# Designing a minibinder against a bacterial HicB-like antitoxin

The target is a bacterial protein containing the HicB-like antitoxin domain of a toxin-antitoxin system.

Target sequence: MRTIVIVIERAGKNYSAYAPELPGCIATGSTAAEAEANMRKAVELHLEGMAEDGILTDKTSEVMIRRINVAAR

Starting minibinder: SNLLKIEAKIEYAIFDKRRLKLIIQTNQGTFEDNLTLSELDSVEKHQRALAALLAEYDEKASKAETFKELKEVIKAFIKAVKKMLNQ

Computed backbone of the complex, before any changes:
């Protein structure tokens, strides 16, 4: 089992999704939930392709997630 | 309704090695389009923008009523990708 960070953003009338750890793996959907589901499909296929090509999954970009509190208007 | 009308959604894309794989769902089946790109190193630098571009072209694809119209949308998406990646 492997945890991959994804980012989902509004993109006009749709949503986009990407993974900082997996450059080149992107998805979209008409809702955030749909974009996430499509992104799951994309990530699973991308990782399977890396394994088939002999690219070991132990070497991925390190991504850290931080939530911070700031003063804003 | 139009018996020749399609319903299309772009689901996701994978830029892997020197290839772009694009997955499109329609009411007449799932289509996979594959393209060879000359350089993929810039994909990392543009991944957020590429994801936004995919979402834009999904909206355009959803308006296509024929496979001919869908193919034109996909061609336009690929052209936009190549420009973004300077290819």
């Amino acid at each position: 089992m492997r945890t991959i960070v994804i980012v989902i953003e509004r993109a006009g009338k749709n949503y986009s999704a990407y993974a900082p750890e997996l450059p080149g793996c992107i998805a979209t959907g008409s809702t955030a939930a749909e974009a996430e589901a499509n992104m799951r499909k994309a990530v699973e296929l991308h990782l399977e392709g890396m394994a088939e090509d002999g690219i070991l999954t132990d070497k991925t970009s390190e991504v850290m997630i931080r939530r911070i509190n700031v003063a804003a208007r | 309704s139009n018996l020749l009308k399609i319903e299309a959604k772009i689901e996701y894309a994978i830029f892997d090695k020197r290839r772009l794989k694009l997955i499109i769902q329609t009411n007449q089946g799932t289509f996979e389009d594959n393209l060879t790109l000359s350089e993929l190193d810039s994909v990392e630098k543009h991944q957020r923008a590429l994801a936004a571009l995919l979402a834009e072209y999904d909206e355009k694809a959803s308006k296509a009523e024929t496979f001919k119209e869908l193919k034109e949308v996909i061609k336009a998406f690929i052209k936009a990708v190549k420009k973004m990646l300077n290819q």

All structures and binding outcomes here are computed predictions, and none is backed by experiment.

## Step 1: Gln47→Leu

Gln47, in the binder's first helix, rests against target Tyr18. The edit trades its amide for a branched hydrocarbon.

According to the prediction, Gln47→Leu makes the binder far worse at holding the target, so the starting design stays. The variant cannot be placed reliably on the target. Leucine often suits an aromatic neighbor, so the loss suggests that glutamine's shape or polar tip matters here.

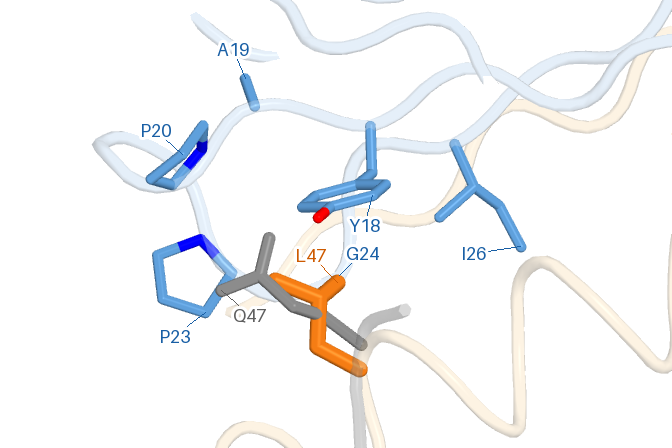
Gln47→Leu near target Tyr18 and Pro23, with the old side chain gray, the new one orange and target residues blue. Only one of the repeated predictions is pictured each time, with dashes for its possible hydrogen bonds; only those that persist from model to model count as bonds in the text.

## Step 2: Phe15→Met and Ala55→Arg

Binder Phe15, in the first strand, pairs its backbone with target Gly24 and lies against Gly24 and Ile26. Ala55, in the first helix, touches target Ser16 and hydrogen-bonds through its backbone to Asn14.

Taken together, the edits appear to disfavor binding strongly in the model, and both are dropped. No dependable complex emerges. Losing a flat ring could loosen the strand, or arginine could crowd the helix.

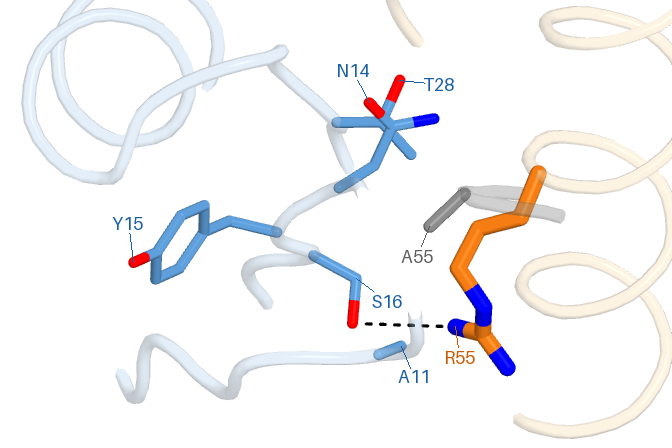
Ala55→Arg beside target Asn14 and Ser16.

## Step 3: Ala51→Phe and Glu59→Asp

Both positions lie in the binder's first helix. Ala51 nestles against target Tyr18 and Ile26, while Glu59 forms a salt bridge with target Lys13.

Carrying these edits, the binder forms a predicted interaction far weaker than that of the best design so far, and neither is kept. Its position on the target becomes uncertain. A ring may not fit where a methyl group sat, though the shortened acid could also contribute.

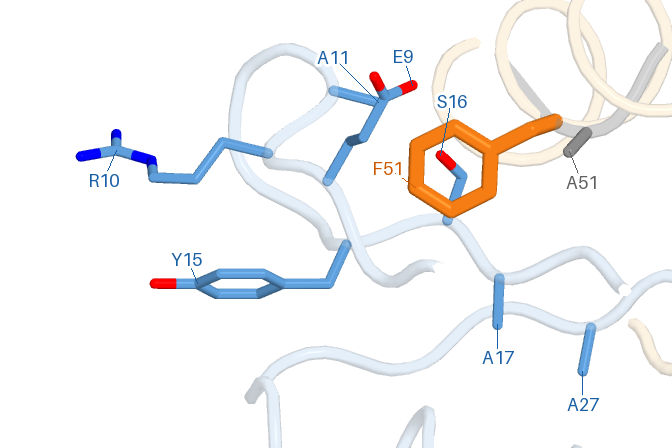
Ala51→Phe near target Ser16 and Ala17, with the variant laid onto the earlier design's pose.

## Step 4: Ala13→Arg and Gln47→Thr

Binder Ala13, in the first strand, touches target Ile26 and shares backbone hydrogen bonding with it. Gln47 is the helix residue against target Tyr18.

The prediction has this pair making the binder much worse at holding the target, so it is set aside. There is no trustworthy arrangement to inspect. Arginine may bring too much bulk and charge beside Ile26, and threonine is both shorter than glutamine and less suited to a helix.

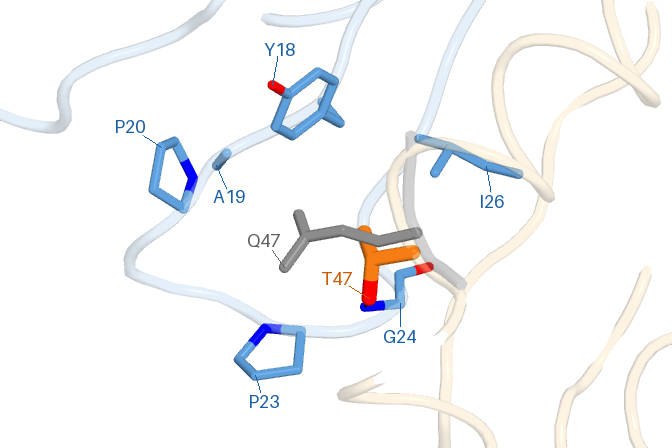
Gln47→Thr near target Tyr18 and Pro23.

## Step 5: Gln47→Tyr

This edit puts an aromatic ring in place of the binder glutamine that meets target Tyr18.

Taken on its own, Gln47→Tyr appears to disfavor predicted binding heavily, and glutamine stays. The model finds no convincing way to seat the variant. Since leucine also fares badly, more hydrophobic surface does not seem to be what this spot needs.

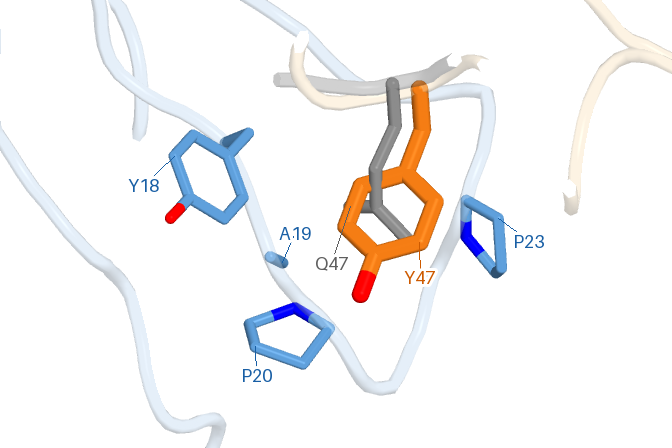
Gln47→Tyr beside target Tyr18, Pro20 and Pro23.

## Step 6: Glu11→Asn and Phe15→Asp

Binder Glu11, in the first strand, pairs its backbone with target Thr28, touches Asn38 and forms a salt bridge with Lys41. Phe15 covers target Gly24 and Ile26.

With both edits, the modelled interaction is far weaker than that of the best design so far, which stands. The docking is unreliable. Asparagine and aspartate are both poor strand formers, and aspartate would put a charge against hydrophobic Ile26, so either could be responsible.

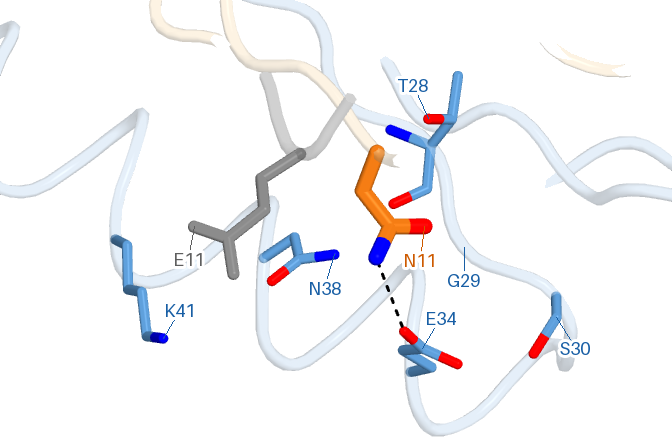
Glu11→Asn near target Thr28, Asn38 and Lys41.

## Step 7: Lys17→His and Ala51→His

Lys17, in the loop after the binder's first strand, forms a salt bridge with target Asp53. Ala51 sits against target Tyr18 and Ile26.

According to the prediction, the two histidines make the binder far worse at holding the target, and they are discarded. No well-defined complex results. A mostly neutral histidine would replace lysine's charge poorly, and a ring at 51 may again be too large.

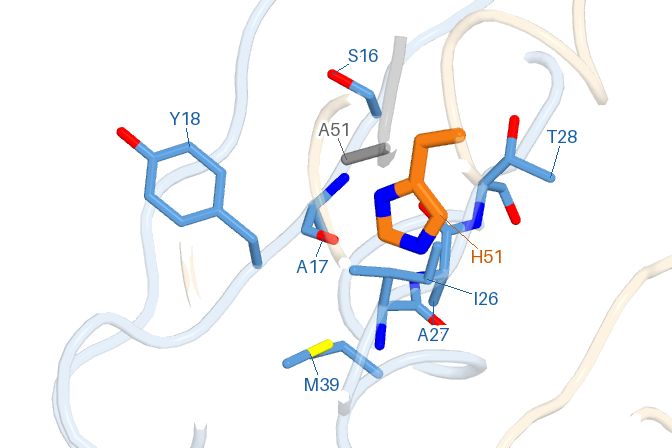
Ala51→His near target Ser16, Tyr18 and Ile26, with the variant laid onto the earlier design's pose.

## Step 8: Leu50→Ile and Glu59→Leu

In the binder's first helix, Leu50 only grazes target Ile26, and Glu59 pairs with the charge of target Lys13.

Together, the edits appear to disfavor binding sharply in the model, so neither is retained. Ile50 does settle against target Ile26, and Leu59 still touches Lys13, without a salt bridge. However, binder Ala13 loses its side-chain contact with Ile26, and binder Tyr12 loses target Leu45. The new helix contact may come at the strand's expense.

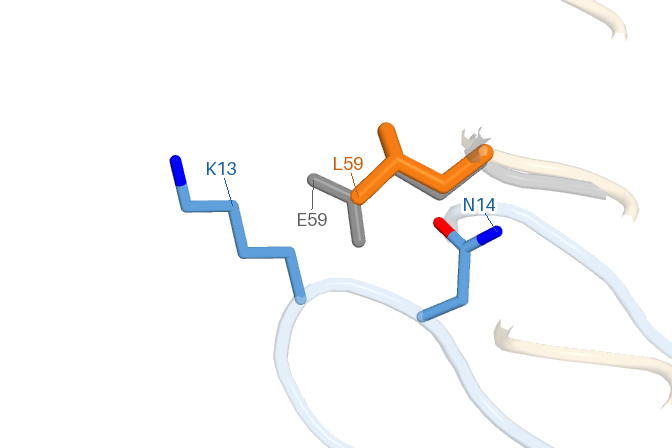
Glu59→Leu beside target Lys13 and Asn14.

## Step 9: Glu11→Gln and Glu59→Asp

Each of these binder glutamates forms a salt bridge: Glu11 from the strand to target Lys41, and Glu59 from the helix to target Lys13.

Carrying both edits, the binder forms a predicted interaction stronger than that of the best design so far, and this variant takes its place.

Gln11 keeps the backbone pairing with target Thr28 and the contact with Asn38, while Asp59 only brushes target Lys13 and Asn14. Both salt bridges are gone. Elsewhere, binder Asp16 gains contact with target His46, and binder Asp58 loses a hydrogen bond to target Asn14. These contacts do not readily explain the gain, and neither edit can be credited alone. Still, the tolerance of Asp59 here points to Phe51 as the likelier problem in step 3.

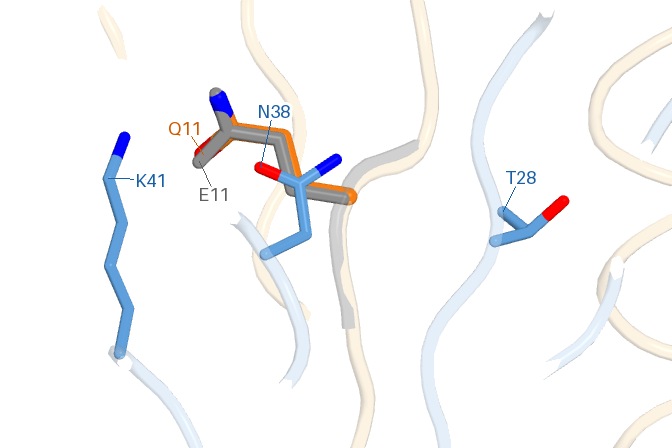
Glu11→Gln near target Thr28, Asn38 and Lys41.

## Step 10: Ala51→Asn

The design now carries Gln11 and Asp59. This edit enlarges binder Ala51, against target Tyr18 and Ile26, into a polar amide.

The prediction is that Ala51→Asn makes the binder far worse at holding the target, and alanine stays. Asn51 touches target Ala11 and hydrogen-bonds to Ser16 instead of meeting the old partners. The binder's strand suffers too: Lys9 loses its salt bridge to target Glu34, Ile10 its contact with Thr28, and Ala13 its packing against Ile26. Even modest extra bulk seems to shift the binder, at a cost the new hydrogen bond cannot repay.

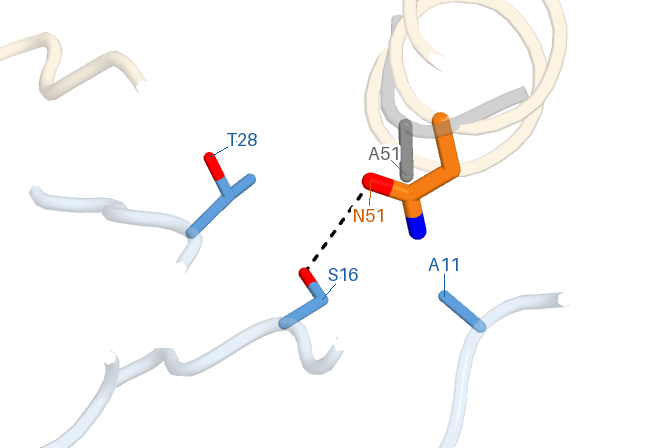
Ala51→Asn near target Ala11, Ser16 and Thr28, with the old binder laid onto the new pose.

## Step 11: Ala13→Lys and Ala51→Val

These binder alanines both meet target Ile26, one from the strand and the other from the helix.

As a pair, the edits appear to disfavor computed binding strongly, and both alanines remain. The variant finds no reliable seat. Every enlargement at either position has accompanied a large loss, which suggests little spare room around Ile26, although only Asn51 is tested alone.

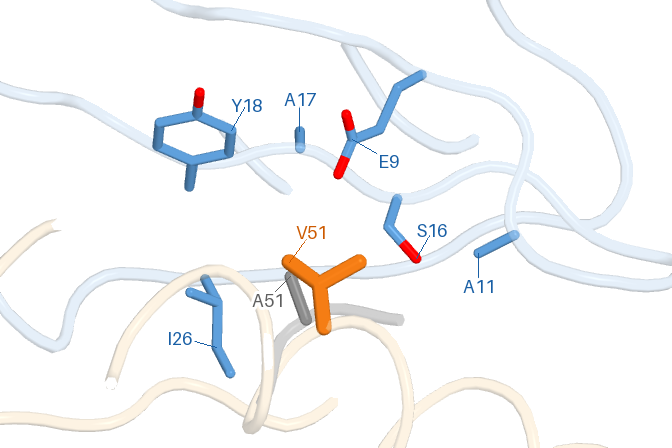
Ala51→Val near target Ser16, Tyr18 and Ile26.

## Step 12: Gln47→Tyr

Tyrosine at 47 is now tried alongside Gln11 and Asp59. In this background, binder Gln47 touches target Tyr18 and Pro23.

Carrying Tyr47, the binder forms a predicted interaction much weaker than that of the best design so far, so the edit is dropped. The ring keeps both partners and also reaches target Pro20. The contacts do not explain the loss, but they show that touching more of the target need not help.

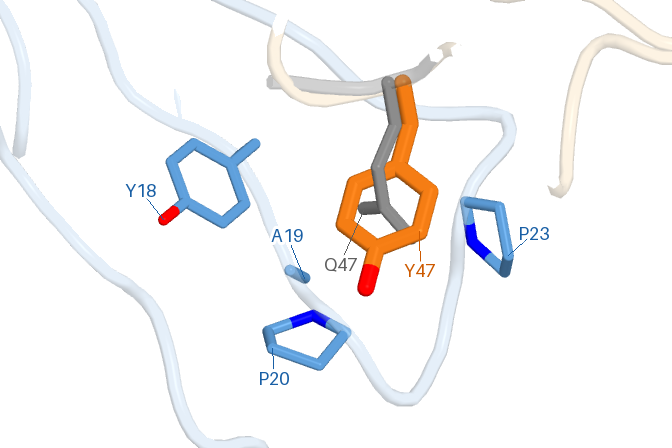
Gln47→Tyr with target Tyr18, Pro20 and Pro23.

## Step 13: Ile14→Val and Leu50→Arg

Ile14 projects from the binder's first strand onto Ala42, Leu45 and His46 of a target helix. Binder Leu50 lies at the fringe of target Ile26.

According to the prediction, these edits make the binder far worse at holding the target, and neither survives. The placement is too uncertain to read contacts from. Valine may underfill the helix patch, or arginine may disturb the hydrophobic surroundings of Ile26.

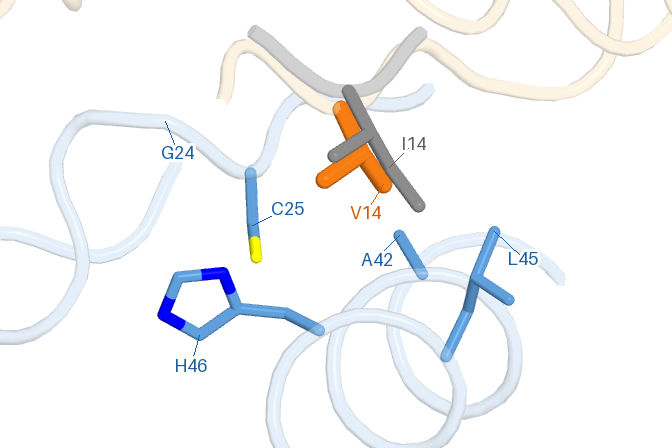
Ile14→Val near target Ala42, Leu45 and His46.

## Step 14: Ile14→Met and Asp59→Asn

Binder Ile14 fills the patch at target Ala42, Leu45 and His46, while Asp59 makes only glancing contact with target Lys13 and Asn14.

Taken together, the edits appear to disfavor binding in the model, plainly though less severely than the previous pair, and are not kept. Both new residues retain the old partners. Binder Asp58 regains its hydrogen bond to target Asn14 and binder Lys63 is no longer close to target Lys13, but binder Asp16 loses target His46. Flexible methionine may fit less snugly than isoleucine, or the charge at 59 may be useful.

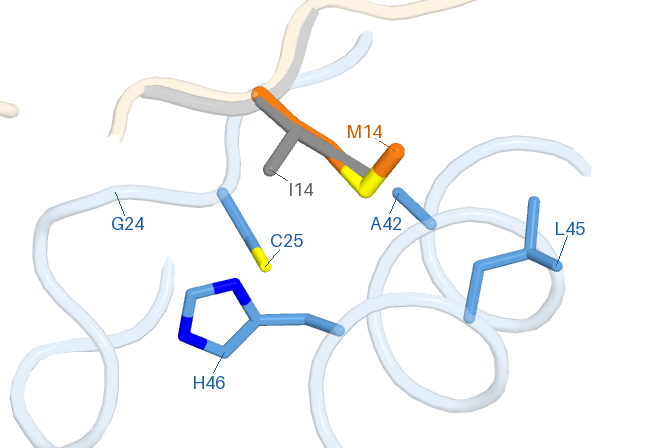
Ile14→Met near target Ala42, Leu45 and His46.

## Step 15: Asp58→Asn

Asp58, in the binder's first helix, lies against target Thr28. The edit removes its charge while preserving its size.

Carrying Asn58, the binder forms a predicted interaction stronger than that of the best design so far, and the edit is carried forward. Asn58 keeps the Thr28 contact, and both touches and hydrogen-bonds to target Asn14. An amide can donate as well as accept hydrogen bonds and is cheaper to bury than a carboxylate, which probably suits these neutral polar neighbors.

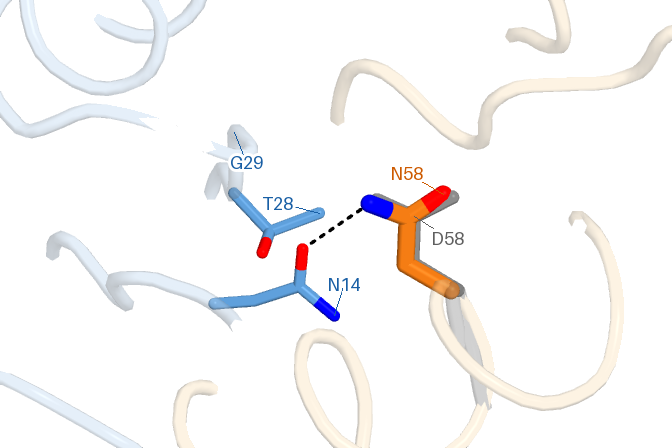
Asp58→Asn beside target Asn14, Thr28 and Gly29.

## Step 16: Ile14→Gln and Ala55→Asn

The design now includes Asn58. Its Ile14 meets target Ala42, Leu45 and His46, and its Ala55 sits close against target Ser16, with a backbone hydrogen bond to Asn14.

In the prediction, the two amides make the binder far worse at holding the target, and both are rejected. No credible complex is found. Glutamine may be too polar for the helix patch, while asparagine, like arginine earlier, may be too large at 55.

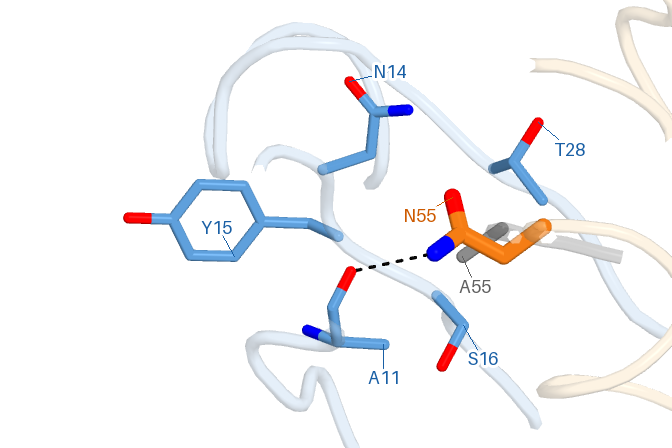
Ala55→Asn near target Asn14 and Ser16.

## Step 17: Glu65→Lys and Met84→Ile

Glu65 lies in a binder loop and Met84 in the binder's second helix. Neither makes lasting contact with the target.

Together, the edits appear roughly binding-neutral in the model, and the best design so far is unchanged. Neither new side chain engages the target, which probably explains why even a charge reversal matters so little.

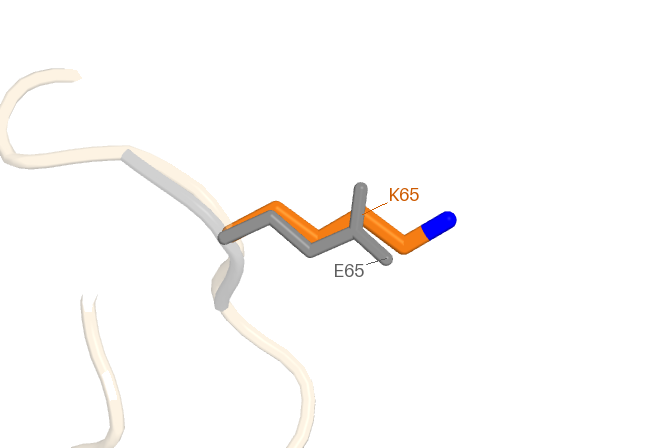
Glu65→Lys, with no target residue close enough to be drawn.

## Step 18: Arg19→Lys

Arg19, in the binder's second strand, has no consistent partner on the target.

Carrying Lys19, the binder forms a predicted interaction that about matches that of the best design so far, and arginine is retained. Lysine preserves the charge and likewise stays out of the interface, so little change is to be expected.

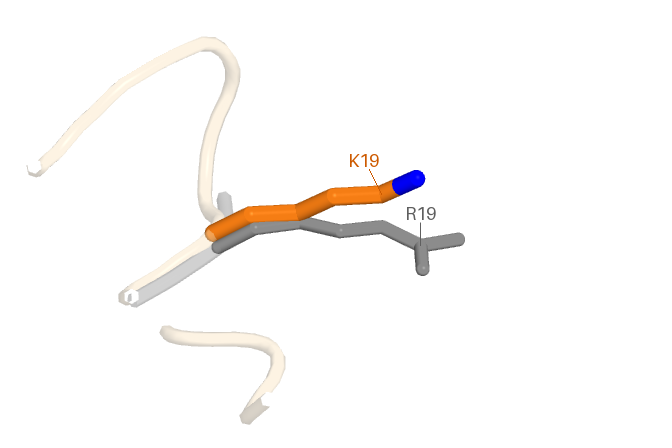
Arg19→Lys, with no target residue close enough to be drawn.

## The best design and what the target wants

The best design overall comes from step 15. It carries Glu11→Gln, Asp58→Asn and Glu59→Asp, and is predicted to bind far better than the start, with a confidently modelled interface.

Final sequence: SNLLKIEAKIQYAIFDKRRLKLIIQTNQGTFEDNLTLSELDSVEKHQRALAALLAEYNDKASKAETFKELKEVIKAFIKAVKKMLNQ

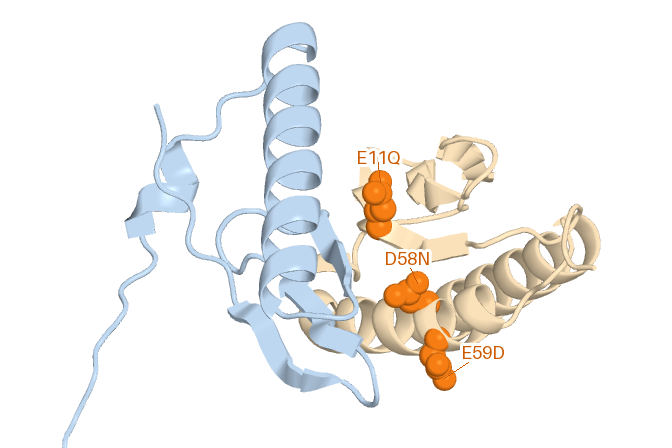
The whole final complex, with the target pale blue, the binder pale orange and side chains that differ from the start as orange spheres.

The predictions favor a binder that grips with a strand and a helix. Binder positions 11, 13 and 15 pair their backbones with target Thr28, Ile26 and Gly24. Along that strand, the favored design has glutamine at 11, a small alanine at 13 and phenylalanine at 15, while Tyr12 and the branched, hydrophobic Ile14 meet the target helix around Ala42. Edits at 11, 13, 14 and 15 always come with another edit, so those preferences are tentative.

On the binder's helix, the clearest predicted preferences are glutamine at 47 against target Tyr18, alanine at 51 against Tyr18 and Ile26, and neutral asparagine at 58 between Asn14 and Thr28. Alanine at 55 and leucine at 50 also seem worth keeping, and aspartate serves at 59.

Salt bridges persist from binder Lys9, Lys17 and Arg48 to target Glu34, Asp53 and Glu9, respectively, although those to target Lys41 and Lys13 appear dispensable. The predictions argue against extra bulk at the close-fitting alanines, charged or polar replacements at the hydrophobic contacts, and any new contact that disturbs the strand's fit.